Fitting a minibinder to craniofacial development protein 2

How can a small protein grip a surface that offers both backbone hydrogen bonds and bulky, oily side chains? It must align its own backbone while fitting side chains around those of its partner. This is the problem posed by our site on molluscan craniofacial development protein 2, whose sequence here may represent just one domain.

Target: MDKWTTGTEKTLKLPSKAFFIGTWNVRTLYACGKTQELTHELKRYSWDVIGLSEVRWTGFGETTLVDGHKIWFSGEETTHQYGVEFLVRKEIANCSISATPISSRLISIRLAAKPHNITAIQVYAPTSDHEDDEVEKFYEDLDNSIAKVPKKDILIVQGDWNAKVGPDAFLQWAGTAG

Starting binder: MIIIKLTYDLIEELSELFEEYAKGKKGKDKKALVKELKAAFEKNGQKISEEEAEQIVKNFLKLYKRLR

Folding the sequences together gives this model.
């Protein structure tokens, strides 16, 4: 899968400002109006980056919403299943260094920040219902993605670890990649 | 939907906590890890539930072998 690289014009400053990152299993954004409902709901919160799972959009790409917020997405080629995204608040979209669509279950984004850049990985993990080779592929992709993260980055791994059982999974790791 | 407030202090505490647990220096008591995790979030002005903390620990334990 290809990677987007952007020129960054802004840098987040964590020591003096908080960074708000979240995860949300949306169950779908494919239906008409769902994206607008989601961004309307988010107005109630402080947020900078939201990882989304089970979006059910096909293909991969980037798009800018009407209100200016930016989305990078990674989904199945033709089937409206799974799908992960990062939604980035318009005011910090220029902090994006790169985004990498890995699979319909994995997407990463790298943000310019001080004292360390931030790499976030959004996960939509398969459950025990899925074929063994699908589960193995997911963890292989995850391992490869983590291995590529620069050692001095802050690494955040988040998302839905068990999509069909229990409460939505969220944070799996926050700390340095090294 | 979970949104967390990340500060350098929280990231540093989480990194230390998970690394010490992985190394075995604090013992392998999941219950203690859950308690310490909740304390770290609360210290940064953010409360998480027992269930949320337990899930984070469970996810970390699945992932930490892959970070080593």
């Amino acid at each position: 899968m290809d990677k987007w690289t952007t020129g960054t014009e802004k840098t987040l400053k964590l020591p003096s400002k908080a960074f708000f990152i979240g995860t949300w299993n949306v169950r779908t954004l494919y239906a008409c109006g769902k994206t607008q409902e989601l961004t309307h709901e988010l107005k109630r919160y402080s947020w900078d980056v939201i990882g989304l799972s089970e979006v059910r959009w096909t293909g991969f790409g980037e798009t800018t919403l009407v209100d200016g917020h930016k989305i990078w997405f990674s989904g199945e080629e033709t089937t409206h299943q799974y799908g992960v995204e990062f939604l980035v608040r318009k005011e910090i979209a220029n902090c994006s260094i790169s985004a990498t669509p890995i699979s319909s279950r994995l997407i990463s984004i790298r943000l310019a920040a001080k004292p360390h850049n931030i790499t976030a990985i959004q996960v939509y993990a398969p459950t025990s219902d899925h074929e063994d080779d699908e589960v193995e592929k997911f963890y292989e992709d995850l391992d490869n993605s983590i291995a590529k993260v620069p050692k001095k980055d802050i690494l955040i791994v988040q998302g839905d670890w068990n999509a069909k059982v229990g409460p939505d999974a969220f944070l799996q790791w926050a700390g340095t990649a090294g | 939907m979970i949104i967390i407030k990340l500060t350098y202090d929280l990231i540093e505490e989480l990194s230390e906590l998970f690394e010490e647990y992985a190394k075995g220096k604090k013992g392998k008591d999941k219950k203690a890890l859950v308690k310490e995790l909740k304390a770290a979030f609360e210290k940064n002005g953010q409360k998480i539930s027992e269930e949320e903390a337990e899930q984070i620990v469970k996810n970390f334990l699945k992932l930490y072998k892959r970070l080593r």

The first strand of this 68-residue binder pairs with target residues Phe19 to Thr23, and its first and third helices cover neighbouring surface. All structures and outcomes here are computed by a model, not measured. Each step makes one replacement in the current lead, initially the starting binder.

Binder Tyr64, in the third helix, has no steady contact with the target. What does the larger ring of Y64W do?

Prediction: Affinity is expected to stay about the same, so Tyr64 remains. Tryptophan finds no steady partner either.

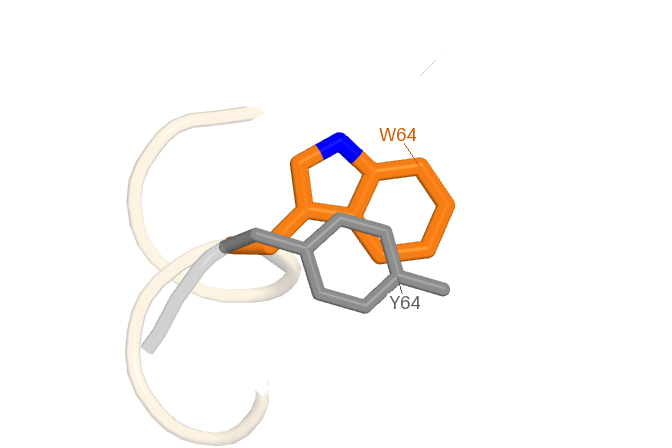
Y64W, with the old side chain gray and the new one orange; target residues, blue in these close-ups, are too distant to be drawn here. Only one of the repeated predictions is pictured each time, with dashes for its possible hydrogen bonds; the text goes by what most predictions agree on, which may be fewer bonds.

Binder Leu63, in the same helix, rests against target Val157. How does the aromatic replacement L63F fare?

Prediction: It scores level with the current lead and is set aside. Phenylalanine trades Val157 for target Leu142, Trp161 and Gln172, apparently an even exchange.

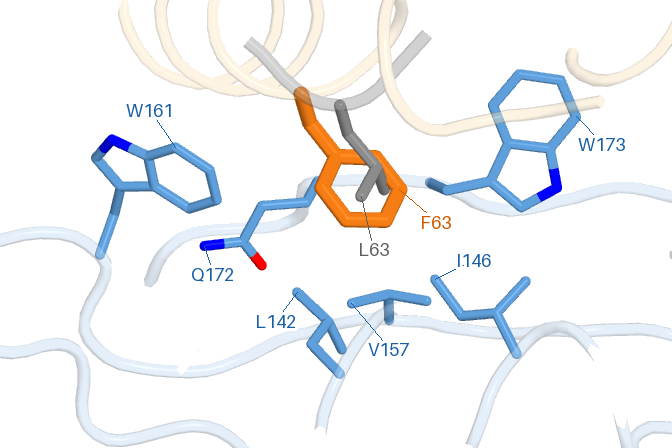
L63F among target Leu142, Val157, Trp161 and Gln172.

On the binder's strand, Lys5 lies against target Ala18 and Phe20. What follows from K5F?

Prediction: The predicted effect is negative, and Lys5 stays. The ring touches Phe20 but not Ala18. Although binder Leu63 gains target Ile146, binder Ile3 and Leu6 lose their packing with target Phe20 and Phe19, respectively. A rigid ring may disturb the strand where flexible lysine fits.

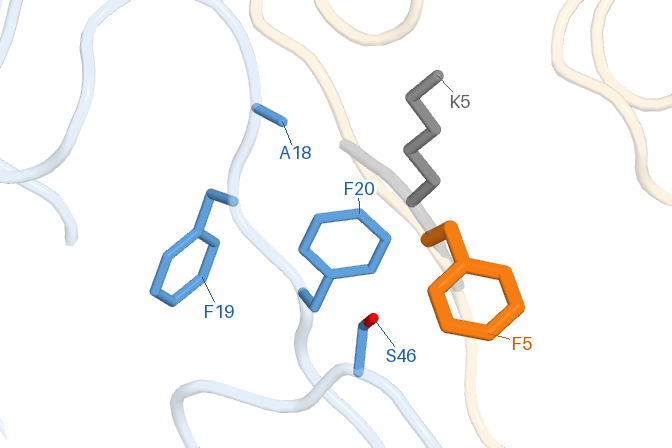
K5F beside target Ala18, Phe19 and Phe20.

Binder Ile2 makes a backbone hydrogen bond with target Thr23 and touches target Phe170. How does I2F compare?

Prediction: It is expected to enhance affinity and becomes the current lead. The backbone bond persists, but the Phe170 contact disappears, as does that between binder Leu6 and target Ile156. These contacts do not explain the gain.

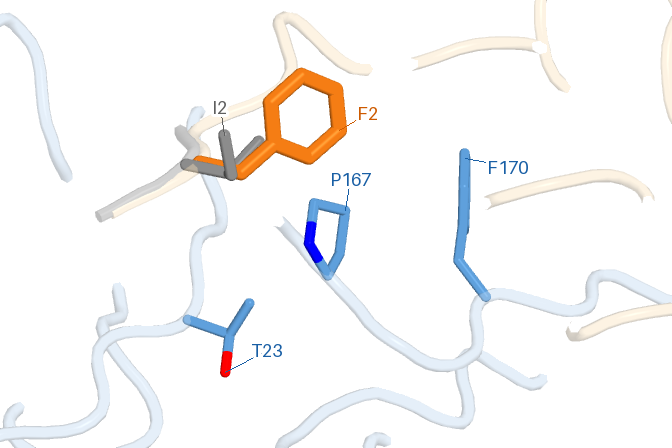
I2F near target Thr23, Pro167 and Phe170.

Binder Ile4 pairs with the backbone of target Ile21 and packs against Ile21 and Phe170. What happens with the smaller, more polar I4T?

Prediction: This scores above the current lead and is carried forward. Threonine keeps the backbone bond and now leans on target Leu171. Binder Thr7 gains target Ala18 and binder Ile56 gains Leu171, while binder Tyr8 loses target Pro15. Threonine's branched shape suits strands, and its size or hydroxyl may let the surroundings settle differently.

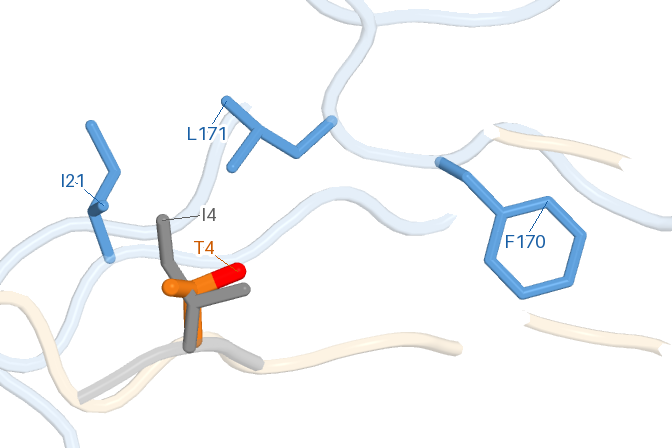
I4T beside target Ile21, Phe170 and Leu171.

Binder Gln55, in the third helix, touches target Phe170. What does a positive charge, Q55K, bring?

Prediction: The expected effect is neutral, and Gln55 stays. Lysine keeps Phe170 and adds a salt bridge with target Asp168. The cost of pulling charges away from water may offset their attraction.

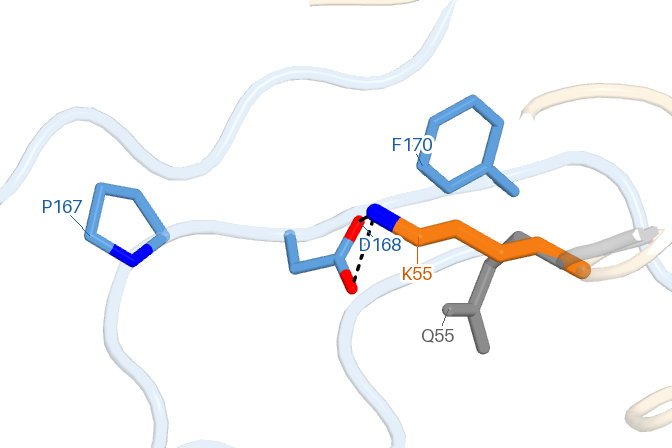
Q55K near target Pro167, Asp168 and Phe170.

A helical turn away, binder Glu52 also rests on target Phe170. What comes of shortening it with E52A?

Prediction: The predicted effect is strongly negative, so Glu52 is retained. Alanine makes no steady target contact. Glutamate's longer chain probably helps cover the ring, though its charge could also matter.

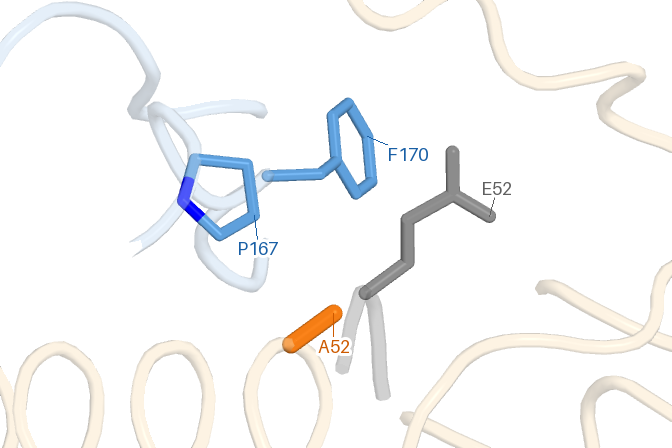
E52A near target Pro167 and Phe170.

At the binder's tip, Met1 nestles against target Trp24, Leu42 and Tyr45. How does another hydrophobic residue do in M1L?

Prediction: It is expected to reduce affinity, and Met1 stays. Leucine keeps both aromatic partners but misses Leu42, suggesting that methionine's unbranched reach matters.

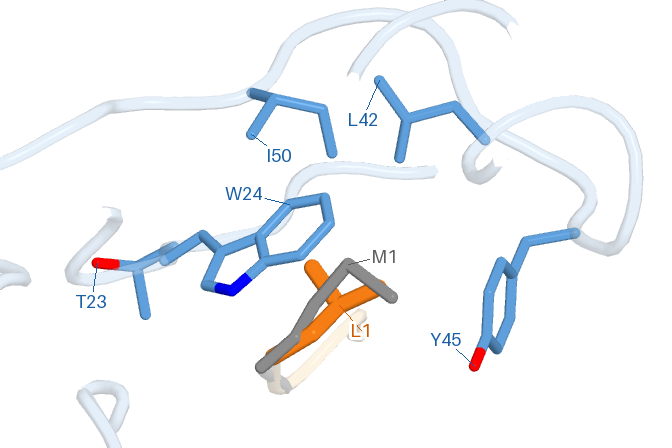
M1L among target Trp24, Leu42 and Tyr45.

Binder Thr4 bonds to the backbone of target Ile21 and touches target Leu171. What if T4V exchanges its hydroxyl for a methyl group?

Prediction: The variant scores below the current lead, which keeps Thr4. The backbone bond survives and binder Leu6 gains target Ile21, but position 4 loses Leu171. Since valine and threonine are similar in size, polarity seems to matter, although no hydrogen bond from the hydroxyl to the target appears.

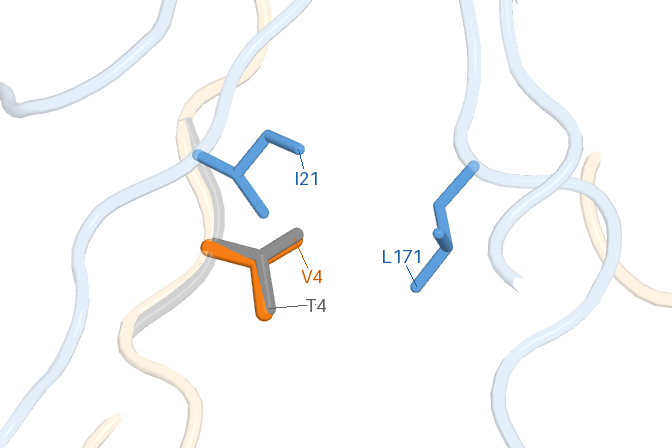
T4V beside target Ile21 and Leu171.

In the first helix, binder Ile11 contacts target Ile154 and Gly175. What is the effect of I11K?

Prediction: Little change in affinity is expected, and Ile11 remains. Lysine keeps both partners and adds target Ala174, while binder Ile56 loses target Leu171. Lysine's hydrocarbon stem can probably stand in for isoleucine.

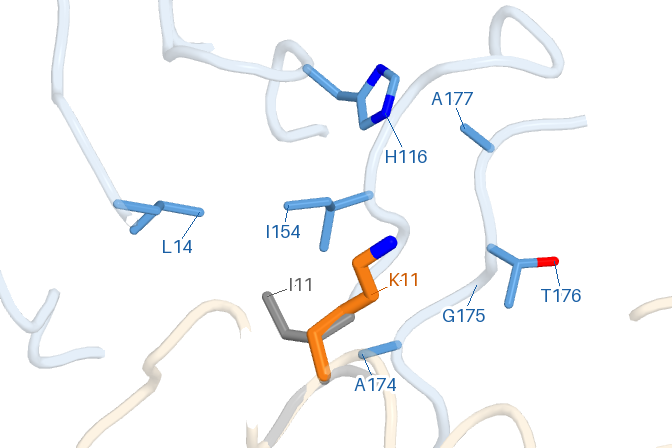
I11K near target Ile154, Ala174 and Gly175.

Binder Phe60, in the third helix, lies against target Trp173. How does F60I, which removes its ring, perform?

Prediction: It scores about even and is not adopted. Isoleucine still meets Trp173, though binder Thr7 loses target Ala18. Hydrophobic bulk seems sufficient here.

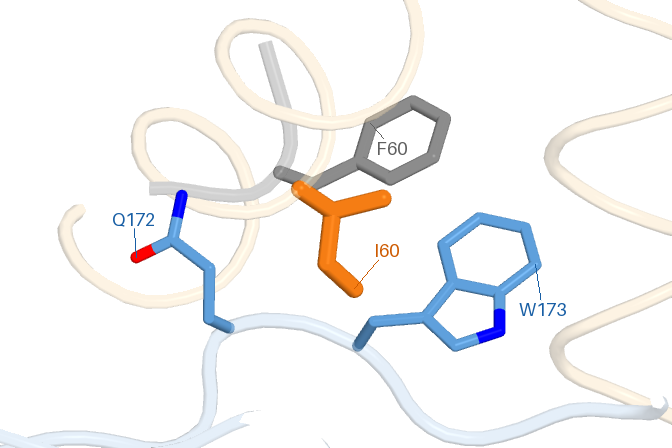
F60I beside target Gln172 and Trp173.

Near that helix's end, binder Arg66 packs against target Tyr139 and Asp143, forming a salt bridge with the latter. What does R66Y do?

Prediction: The predicted effect is negative, so Arg66 stays. Tyrosine touches both residues but cannot form the salt bridge, the likely cause. Binder Ile56 also loses target Leu171.

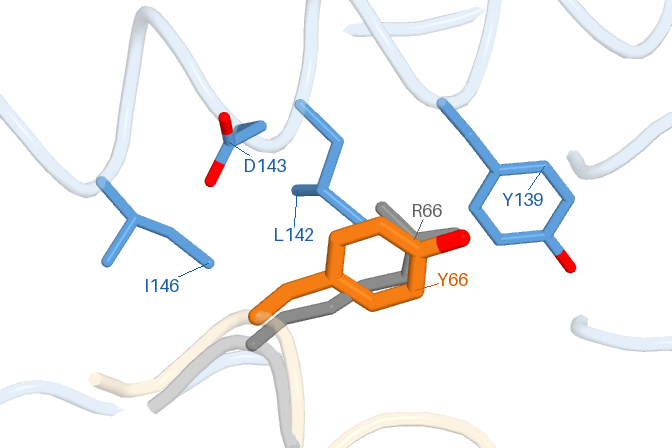
R66Y near target Tyr139 and Asp143.

Back on the strand, binder Leu6 bonds to the backbone of target Phe19 and packs against Phe19 and Ile156. How does L6F fare?

Prediction: It scores far below the current lead and is dropped. Phenylalanine retains the backbone bond and Ile156, but its packing shifts from Phe19 to target Ile21. The ring may be too bulky for this space.

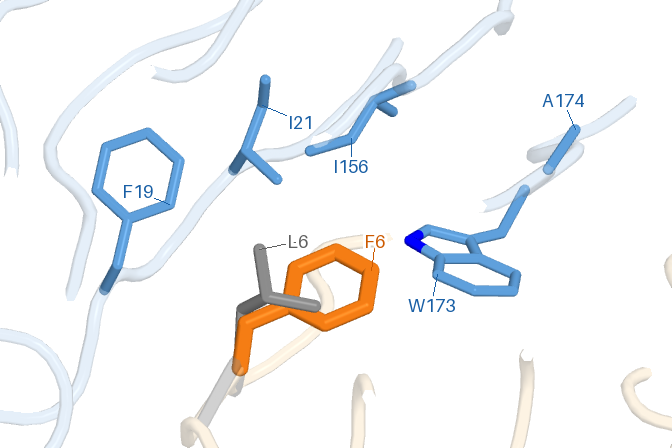
L6F among target Phe19, Ile21 and Ile156.

With binder Leu6 still against target Phe19 and Ile156, what does L6V do?

Prediction: It is expected to enhance affinity and becomes the current lead. Valine keeps the bond and packing with Phe19 but gives up Ile156. Binder Ser15 gains a hydrogen bond to the backbone of target Thr176, while binder Ile3 loses target Ile50. A compact, strand-favoring residue may let the first helix settle closer.

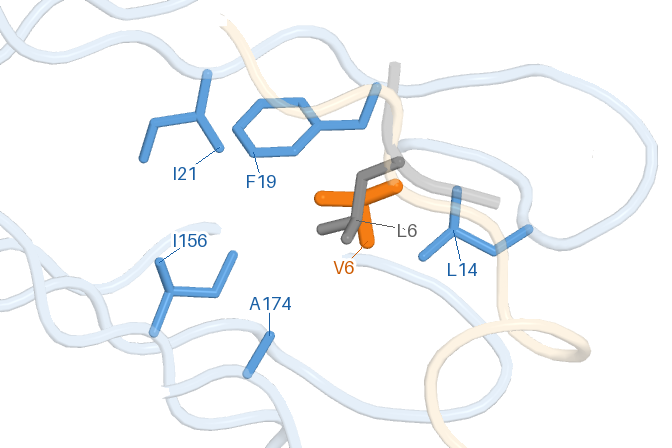
L6V among target Phe19, Ile21 and Ile156.

In this lead, binder Thr4 contacts the target only through its backbone bond with Ile21. What happens when T4I restores the original residue?

Prediction: The predicted effect is negative, and Thr4 stays. Isoleucine adds packing on Ile21, and binder Ile3 and Leu67 gain target Ile50 and Asp143, respectively. However, binder Phe60 loses target Leu171 and Ala174, and binder Tyr64 loses a contact it has acquired with target Trp173. As with valine, a purely hydrophobic side chain seems to fit less well, perhaps here by shifting the third helix.

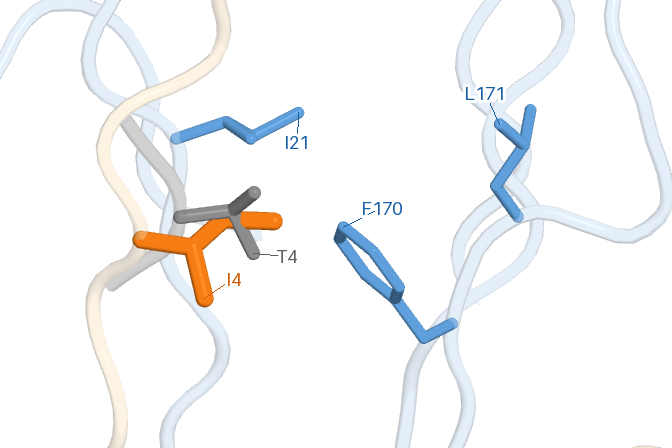
T4I beside target Ile21, Phe170 and Leu171.

Binder Val6 meets target Phe19 through both backbone and side chain. What follows from the acidic replacement V6D?

Prediction: It is expected to reduce affinity sharply, so Val6 is kept. The model cannot place this binder reliably, leaving its contacts unknown. Burying a charge among oily residues is a plausible cause, and aspartate also suits strands poorly.

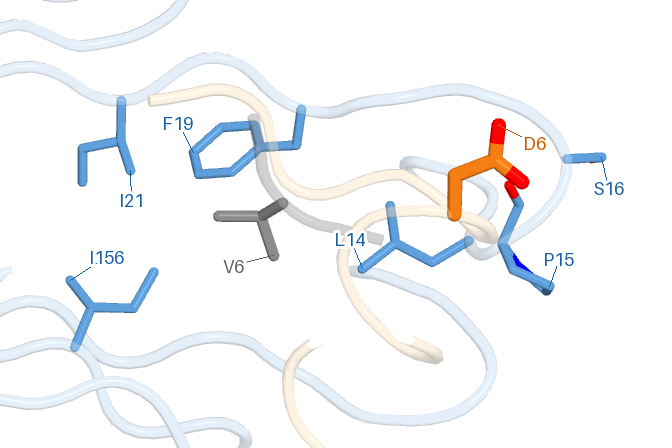
V6D, laid onto the earlier design's pose, near target Phe19, Ile21 and Ile156.

The best design overall carries I2F, I4T and L6V. It scores far above the starting binder, and its interface is predicted with confidence.

Final binder: MFITKVTYDLIEELSELFEEYAKGKKGKDKKALVKELKAAFEKNGQKISEEEAEQIVKNFLKLYKRLR

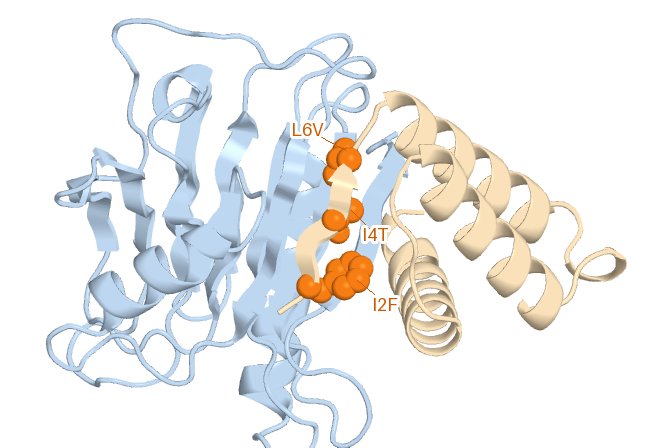
The whole final complex, with the target pale blue, the binder pale orange and the changed side chains as orange spheres.

What does this target want from a binder? The predictions favor a strand whose positions 2, 4 and 6 pair with the backbone of target Thr23, Ile21 and Phe19. They favor phenylalanine at 2, which in the final model touches target Phe170 and Leu171, small polar threonine at 4, and compact hydrophobic valine at 6. Alongside these, they prefer long, flexible Met1 against target Trp24, Leu42 and Tyr45, and Lys5 over target Ala18 and Phe20.

In the third helix, the predictions favor Glu52 against target Phe170 and Arg66 paired with target Asp143. Binder positions 60 and 63 accept either aliphatic or aromatic bulk, while 11 and 55 tolerate lysine without gain. The changes they disfavor most are a bulky ring or negative charge at 6 and alanine at 52, followed by leucine at 1, valine or isoleucine at 4, phenylalanine at 5 and tyrosine at 66.